Designing a minibinder against an actinomycete ferredoxin

The binder covers a loop-rich surface of an Actinomycetes ferredoxin, where proline, valine and cysteine residues lie among acidic side chains. It is a helical protein of 90 residues that makes contact through its second, third and fourth helices. All structures and binding effects here are inferred by computation, with nothing observed experimentally.

Target: MTYVIAEPCVDVKDKACIEECPVDCIYEGARMLYIHPDECVDCGACEPVCPVEAIFYEDDVPDEWSGYIQFNADFFEELGSPGGASKVGQTDNDPQGVKDLEPKGEA

Starting binder: QLFFRRFRMSPRERREVLRIADRSMEVAEKQGVLGEKVEKYREEYGLSPEEGYERFYYSILEATYRNYRRRERRRRLRRLRRRRRLLLLR

Predicted starting complex, target first:
């Protein structure tokens, strides 16, 4: 099981969760943050600090955002498992499904 | 004092919380971040290296326990909302 960052993070990227992750498994894409599904230890420390409530235990991801389970995994398809987000820094990358989303900063 | 005296939990919950905390220390070491995390606690609280390690470990135990309680609370609330909805049906 893993924690998953879902749609409310898109175009927000608050980053409080990164500071709370004891294993540094939360990585930065262009439009959102991503939790590495194999590096995550399921402690849940990241969930309560997210101001937009974007972070869910895999079993608790709302149905409308179930695709984000795969998006968090897809981010790492080419990157692999770097063994810590600080080794990578910010990337310009997102899964295609995230790239295709309408911009969120304009209502 | 021992963490488990502060927080009421079942034997199953205790095993899961301990498993996650132990795994977290292992992964933090493998990722190369254990030293940074421990040093942050040492500096903030004026602790010895051993005390800093323990403080970090207990922070993970506490986070994991609180997370388990949040998940249980959400399940209870979902059950209550279902019951209220049924009571409002005609």

Each step makes substitutions in the working design, the best binder so far, and is compared with it.

The first step combines R70Y and R74E, and predicted affinity falls. These helix 4 arginines form salt bridges with the target, R70 to E47 and R74 to E47 and D60. Tyrosine only rests against E47, while glutamate finds no lasting partner and may be repelled by the acidic patch. A new hydrogen bond from binder K37 to the target's E19 backbone does not compensate.

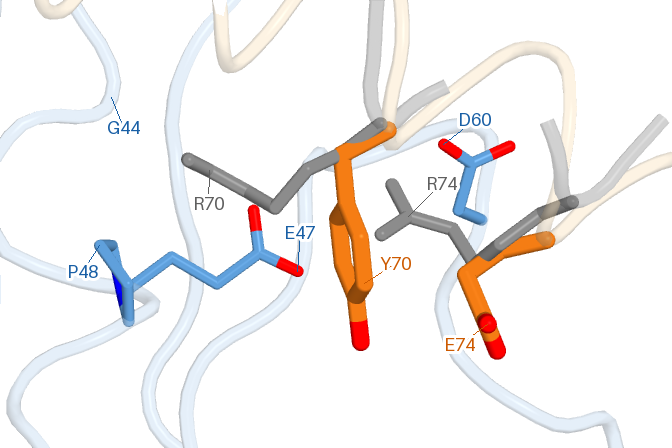
R70Y and R74E near target E47, P48 and D60, with old side chains gray, new ones orange and target residues blue. These views use one predicted model apiece and draw its polar contacts as dashes; some don't hold up in repeat predictions, and the text doesn't count them.

A28T, in helix 2, is predicted to diminish binding sharply. The alanine only grazes target P22 and V23, yet with threonine the binder cannot be placed reliably. A branched side chain may crowd this spot or strain the helix.

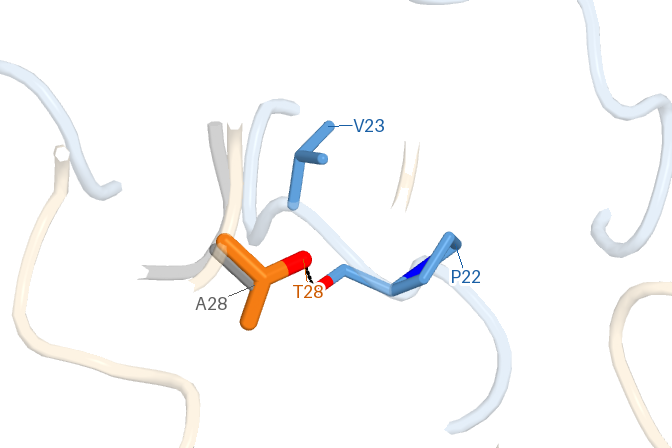
A28T beside target P22 and V23.

With N67L and R70L together in helix 4, predicted affinity decreases greatly. L67 still lies against target Y3 and G44 but cannot make the asparagine's hydrogen bond to Y3. L70 gives up the salt bridge to target E47 and the contact with P48. Either substitution could be responsible.

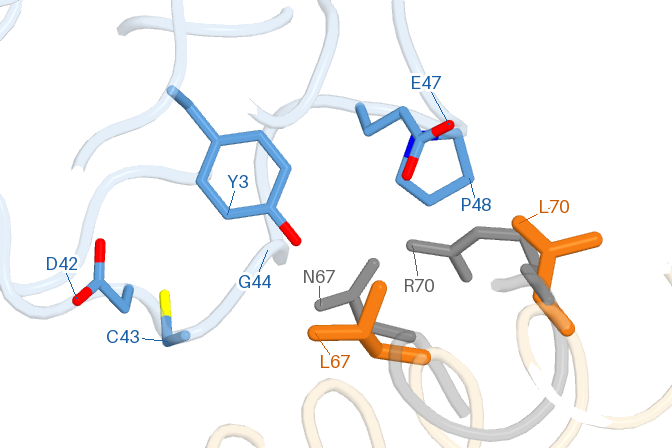
N67L and R70L near target Y3, G44, E47 and P48.

F56T lowers predicted affinity. The helix 4 phenylalanine sits against target P22, a good nonpolar partner for an aromatic ring, and threonine appears too short to reach. Binder K37, A63 and N67 also lose contacts while binder R75 gains a salt bridge to target D59, suggesting that the whole binder shifts.

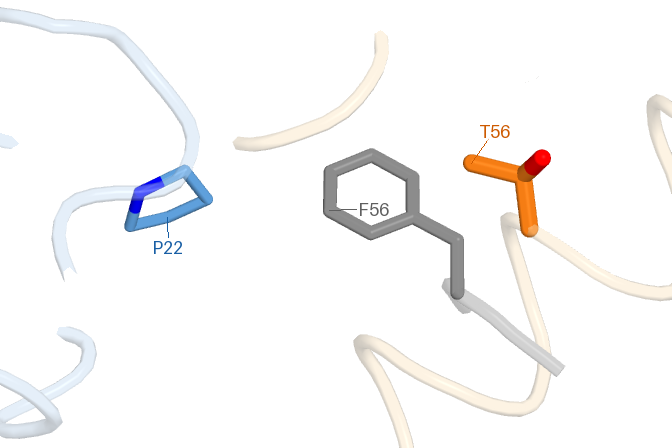
F56T next to target P22.

Next come N67D and R71T, which are predicted to diminish binding. D67 keeps the contacts with target Y3 and G44, though it adds negative charge near an acidic surface. T71 loses the arginine's packing against target Y57 and merely brushes D60. Binder R74 also lets go of target E47.

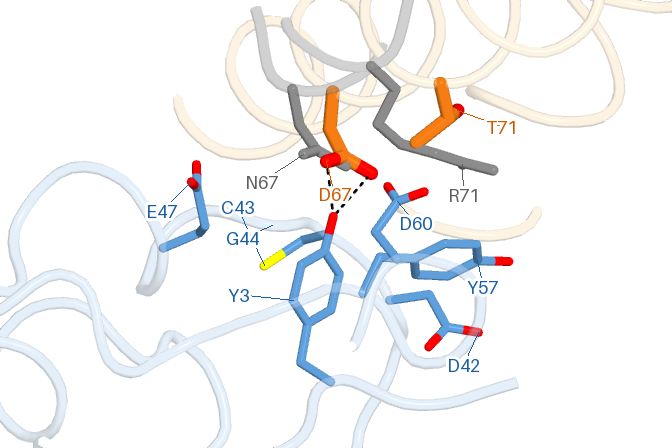
N67D and R71T near target Y3, G44, Y57 and D60.

When V33F and K37Y enter helix 3, predicted affinity falls steeply. V33 fits against target V23 and D24, while K37 lies along target P22 and hydrogen-bonds to the C21 backbone. The pair yields no dependable complex, perhaps because the rings are too bulky for this loop, though their effects cannot be separated.

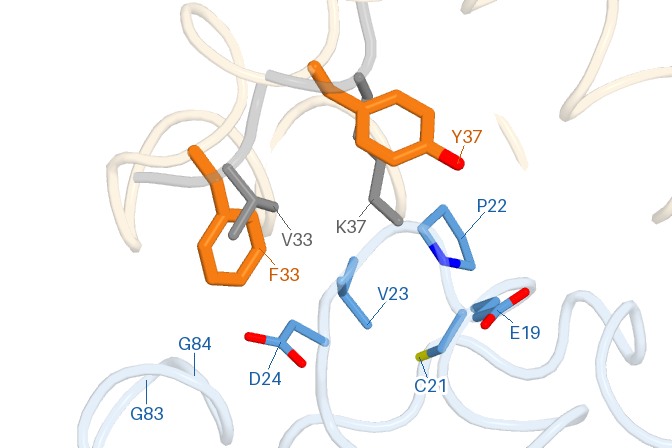
V33F and K37Y around target C21, P22, V23 and D24.

For I20F, in helix 2, the predicted decrease in affinity is large. Isoleucine nestles against target D42 and C43, whereas phenylalanine leaves the binding arrangement uncertain. Both are hydrophobic, so shape is the likely problem.

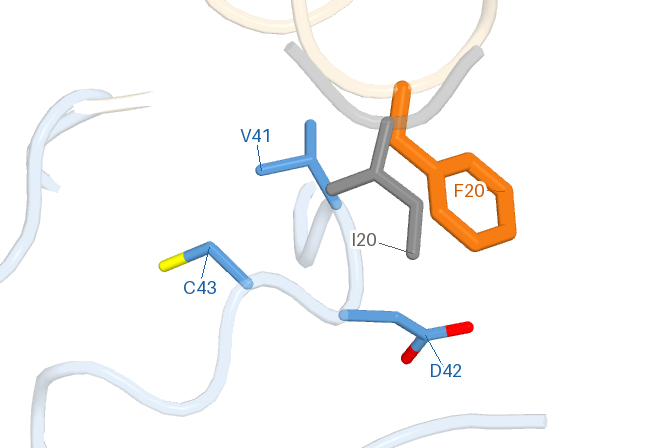
I20F near target V41, D42 and C43.

Q31H is predicted to boost binding. In helix 2, the glutamine hydrogen-bonds to target E39 and touches G83. Histidine instead bonds to the target's V23 backbone and lies against E39, G83 and G84. Its ring plausibly suits the site by offering both a flat packing face and a polar nitrogen. Q31H joins the working design.

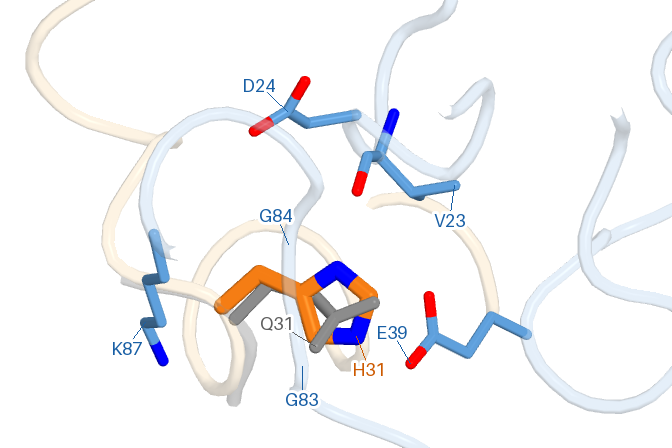
Q31H among target V23, E39, G83 and G84.

S24A leaves predicted affinity about the same. Serine and alanine at this helix 2 position both make only glancing contact with target V23 and V41, so the hydroxyl seems to contribute little. The working design keeps serine.

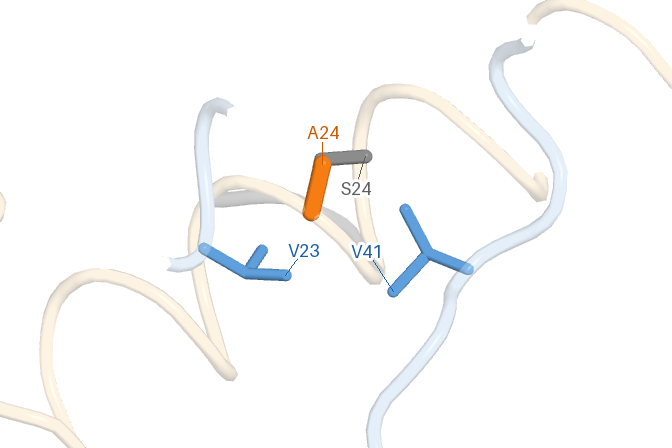
S24A beside target V23 and V41.

Predicted affinity decreases with R74Q. The arginine's salt bridges to target E47 and D60 disappear, and glutamine just skims D60. Made alone, this substitution suggests that a neutral polar group cannot replace the long, positively charged side chain.

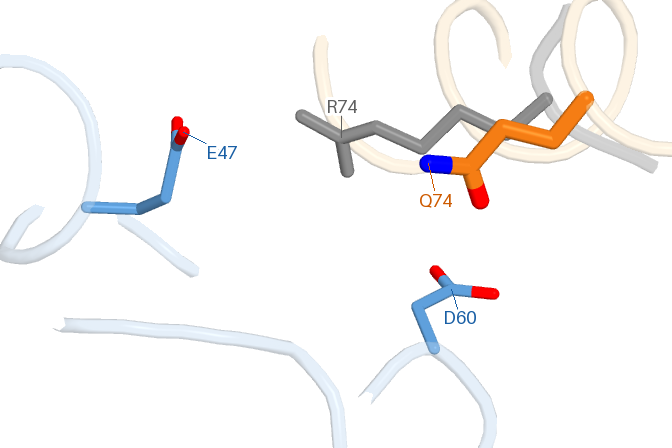
R74Q near target E47 and D60.

Pairing S24A with T64A produces no clear change in predicted affinity. Binder position 24 stays marginally in touch with target V23 and V41, as does position 64, in helix 4, with target C43. Binder R74 gains packing against target D60 without evident benefit, and the pair is set aside.

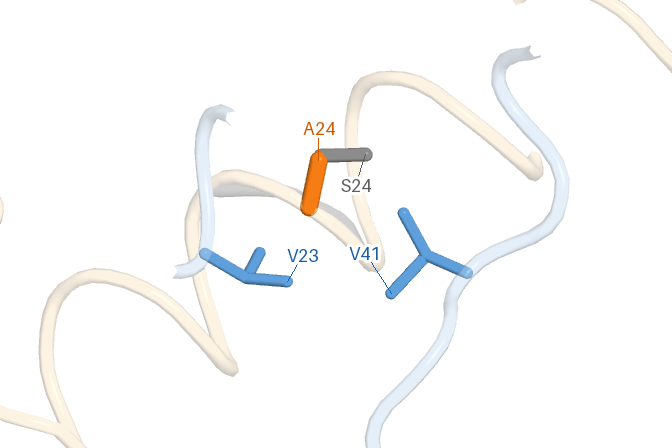
S24A with target V23 and V41.

T64A alone also holds predicted affinity roughly level. Either side chain only just reaches target C43, so threonine's hydroxyl and extra methyl appear dispensable here. Threonine stays.

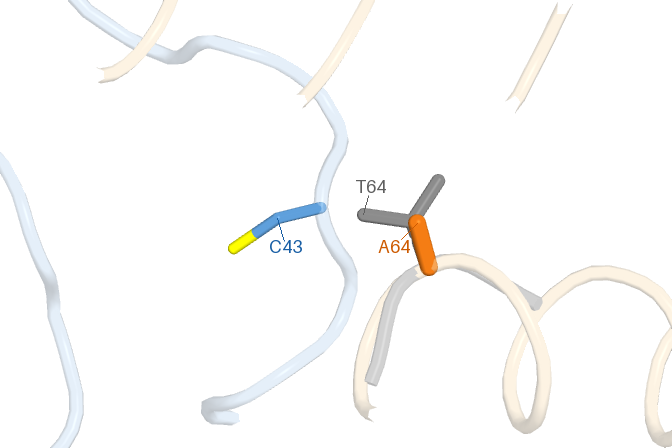
T64A beside target C43.

The combination of A28F and A63L is predicted to diminish binding severely. Binder A28 sits at the edge of target P22 and V23, and A63, in helix 4, rests on target A45. Enlarging both leaves no trustworthy model of the complex. Crowding would fit the earlier A28T result, but A63L may contribute too.

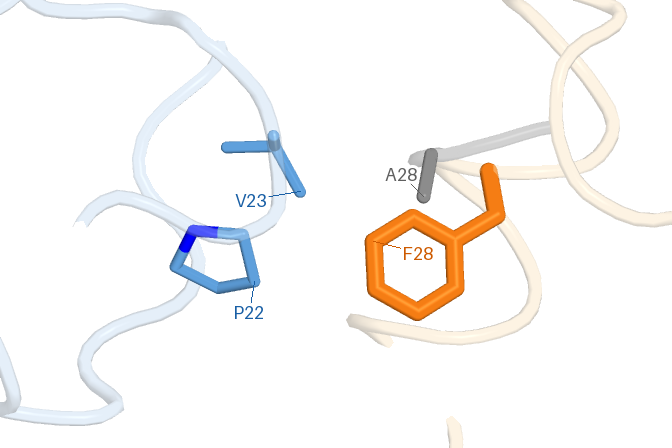
A28F beside target P22 and V23.

With P11R and S24A, predicted affinity is essentially unchanged. Position 11, in helix 2, has no persistent target contact as proline or arginine, and A24 again only brushes target V23 and V41. Neither substitution is kept.

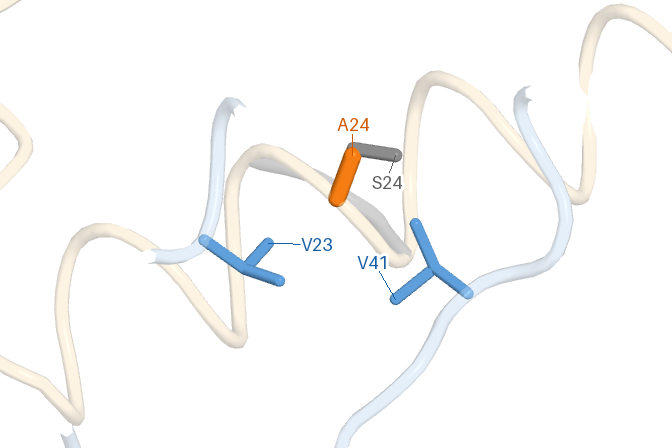
S24A near target V23 and V41.

S24A now accompanies N67G, and predicted affinity rises. Glycine gives up the hydrogen bond to target Y3 and the packing against G44, retaining only a faint touch on Y3. However, A24 now settles against target V41, binder T64 forms a main-chain hydrogen bond with the target's C43 backbone, and binder R70 and R74 add packing against target E47 and D60, respectively.

Removing the side chain at 67 may let the helix approach more closely, which leucine and aspartate would not allow. Since S24A alone makes little difference, glycine is the likelier cause, but it is never tried alone and may depend on the alanine. Both substitutions enter the working design.

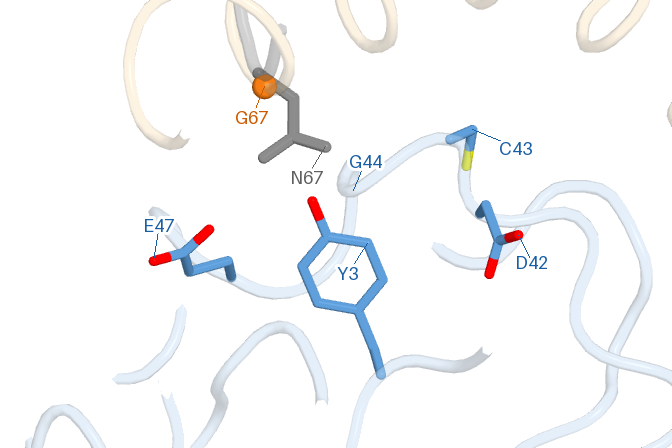
N67G near target Y3, C43, G44 and E47.

H31F with R70N makes predicted affinity fall. F31 lies against target V23, E39 and G83 and bonds to K87 through its own backbone, but lacks histidine's hydrogen bond to V23. N70 loses the arginine's hold on target E47, P48 and the G44 backbone. Binder R23 also loses the hydrogen bonds it by now makes to the target's D38 and C40 backbone. The cost cannot be assigned to either substitution.

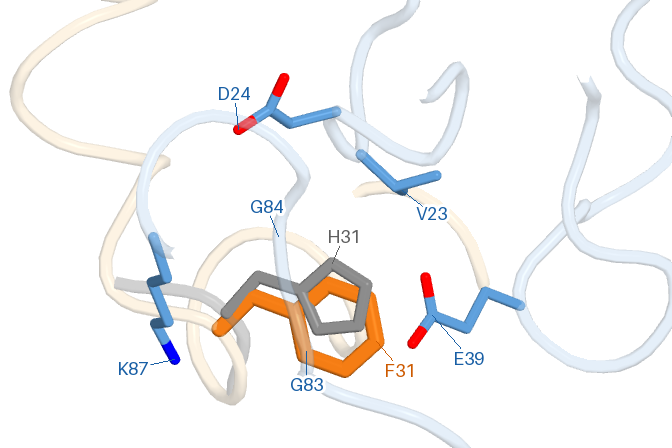
H31F among target V23, E39, G83 and K87.

E43R, in the binder's helix 3, has no appreciable effect on predicted affinity. Neither side chain engages the target, which probably explains why reversing the charge achieves so little. It is not carried forward.

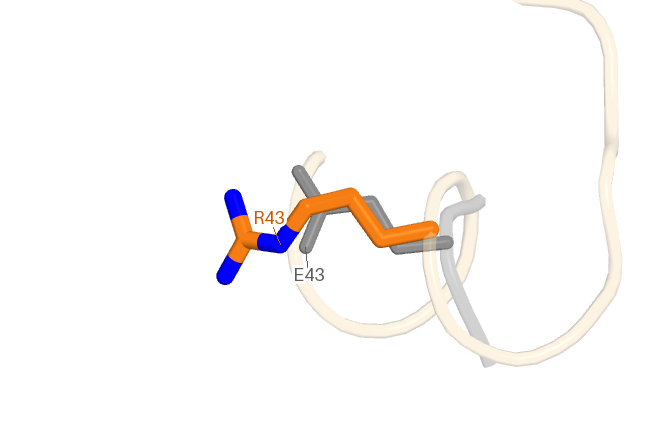
E43R, with no target residue close enough to be drawn.

T64L is predicted to diminish binding. Leucine presses against target C43, but the backbone hydrogen bond is lost, as is binder I20's contact with target D42 and C43. Binder R71 moves its hydrogen bond from target Y57 to Y3. Given that alanine is tolerated in the earlier background, leucine's bulk probably pushes the surfaces apart.

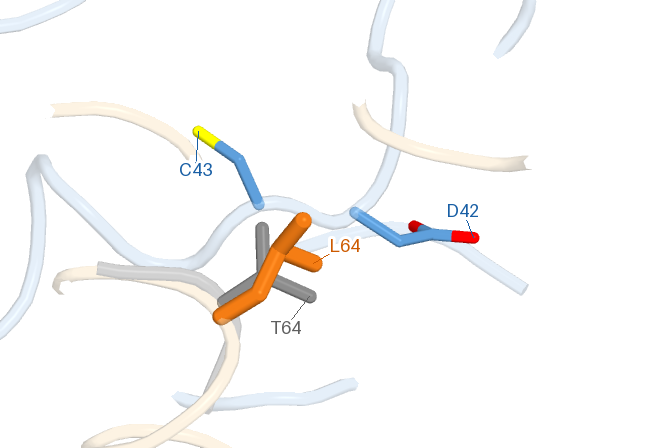
T64L beside target D42 and C43.

The best design overall carries S24A, Q31H and N67G. Its predicted affinity is far higher than the starting binder's, and its interface is modelled with confidence.

Final binder: QLFFRRFRMSPRERREVLRIADRAMEVAEKHGVLGEKVEKYREEYGLSPEEGYERFYYSILEATYRGYRRRERRRRLRRLRRRRRLLLLR

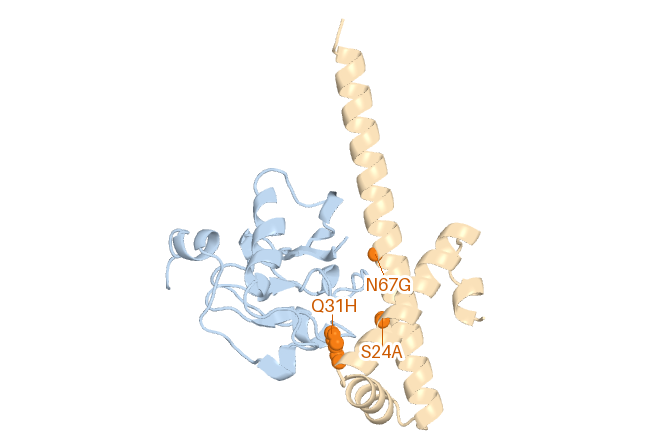
The final complex, with the target pale blue, the binder pale orange and side chains that differ from the start as orange spheres.

Against this target, the predictions favor a close nonpolar fit flanked by positive charge. Binder F56 and I60 cover target P22, V27 and V33 meet target V23, and I20 fits against target D42 and C43. Histidine is preferred at binder position 31, where it can both pack and hydrogen-bond, while binder R23 and K37 bond to the target's loop backbone. Along helix 4, arginines at 70, 74 and 78 pair with the acidic patch of target E47 and D60, with the clearest evidence for R74, and R71 engages target Y57.

The predictions also favor small residues where the surfaces come close: alanine at binder position 28, threonine or alanine at 64, and glycine at 67 alongside alanine at 24. They argue against extra bulk at 20, 28 and 64, shrinking F56 and removing the charge of R74. Paired substitutions suggest caution with larger residues at 33, 37 and 63 and with replacing R70 or R71, while positive charge added away from the interface brings no predicted gain.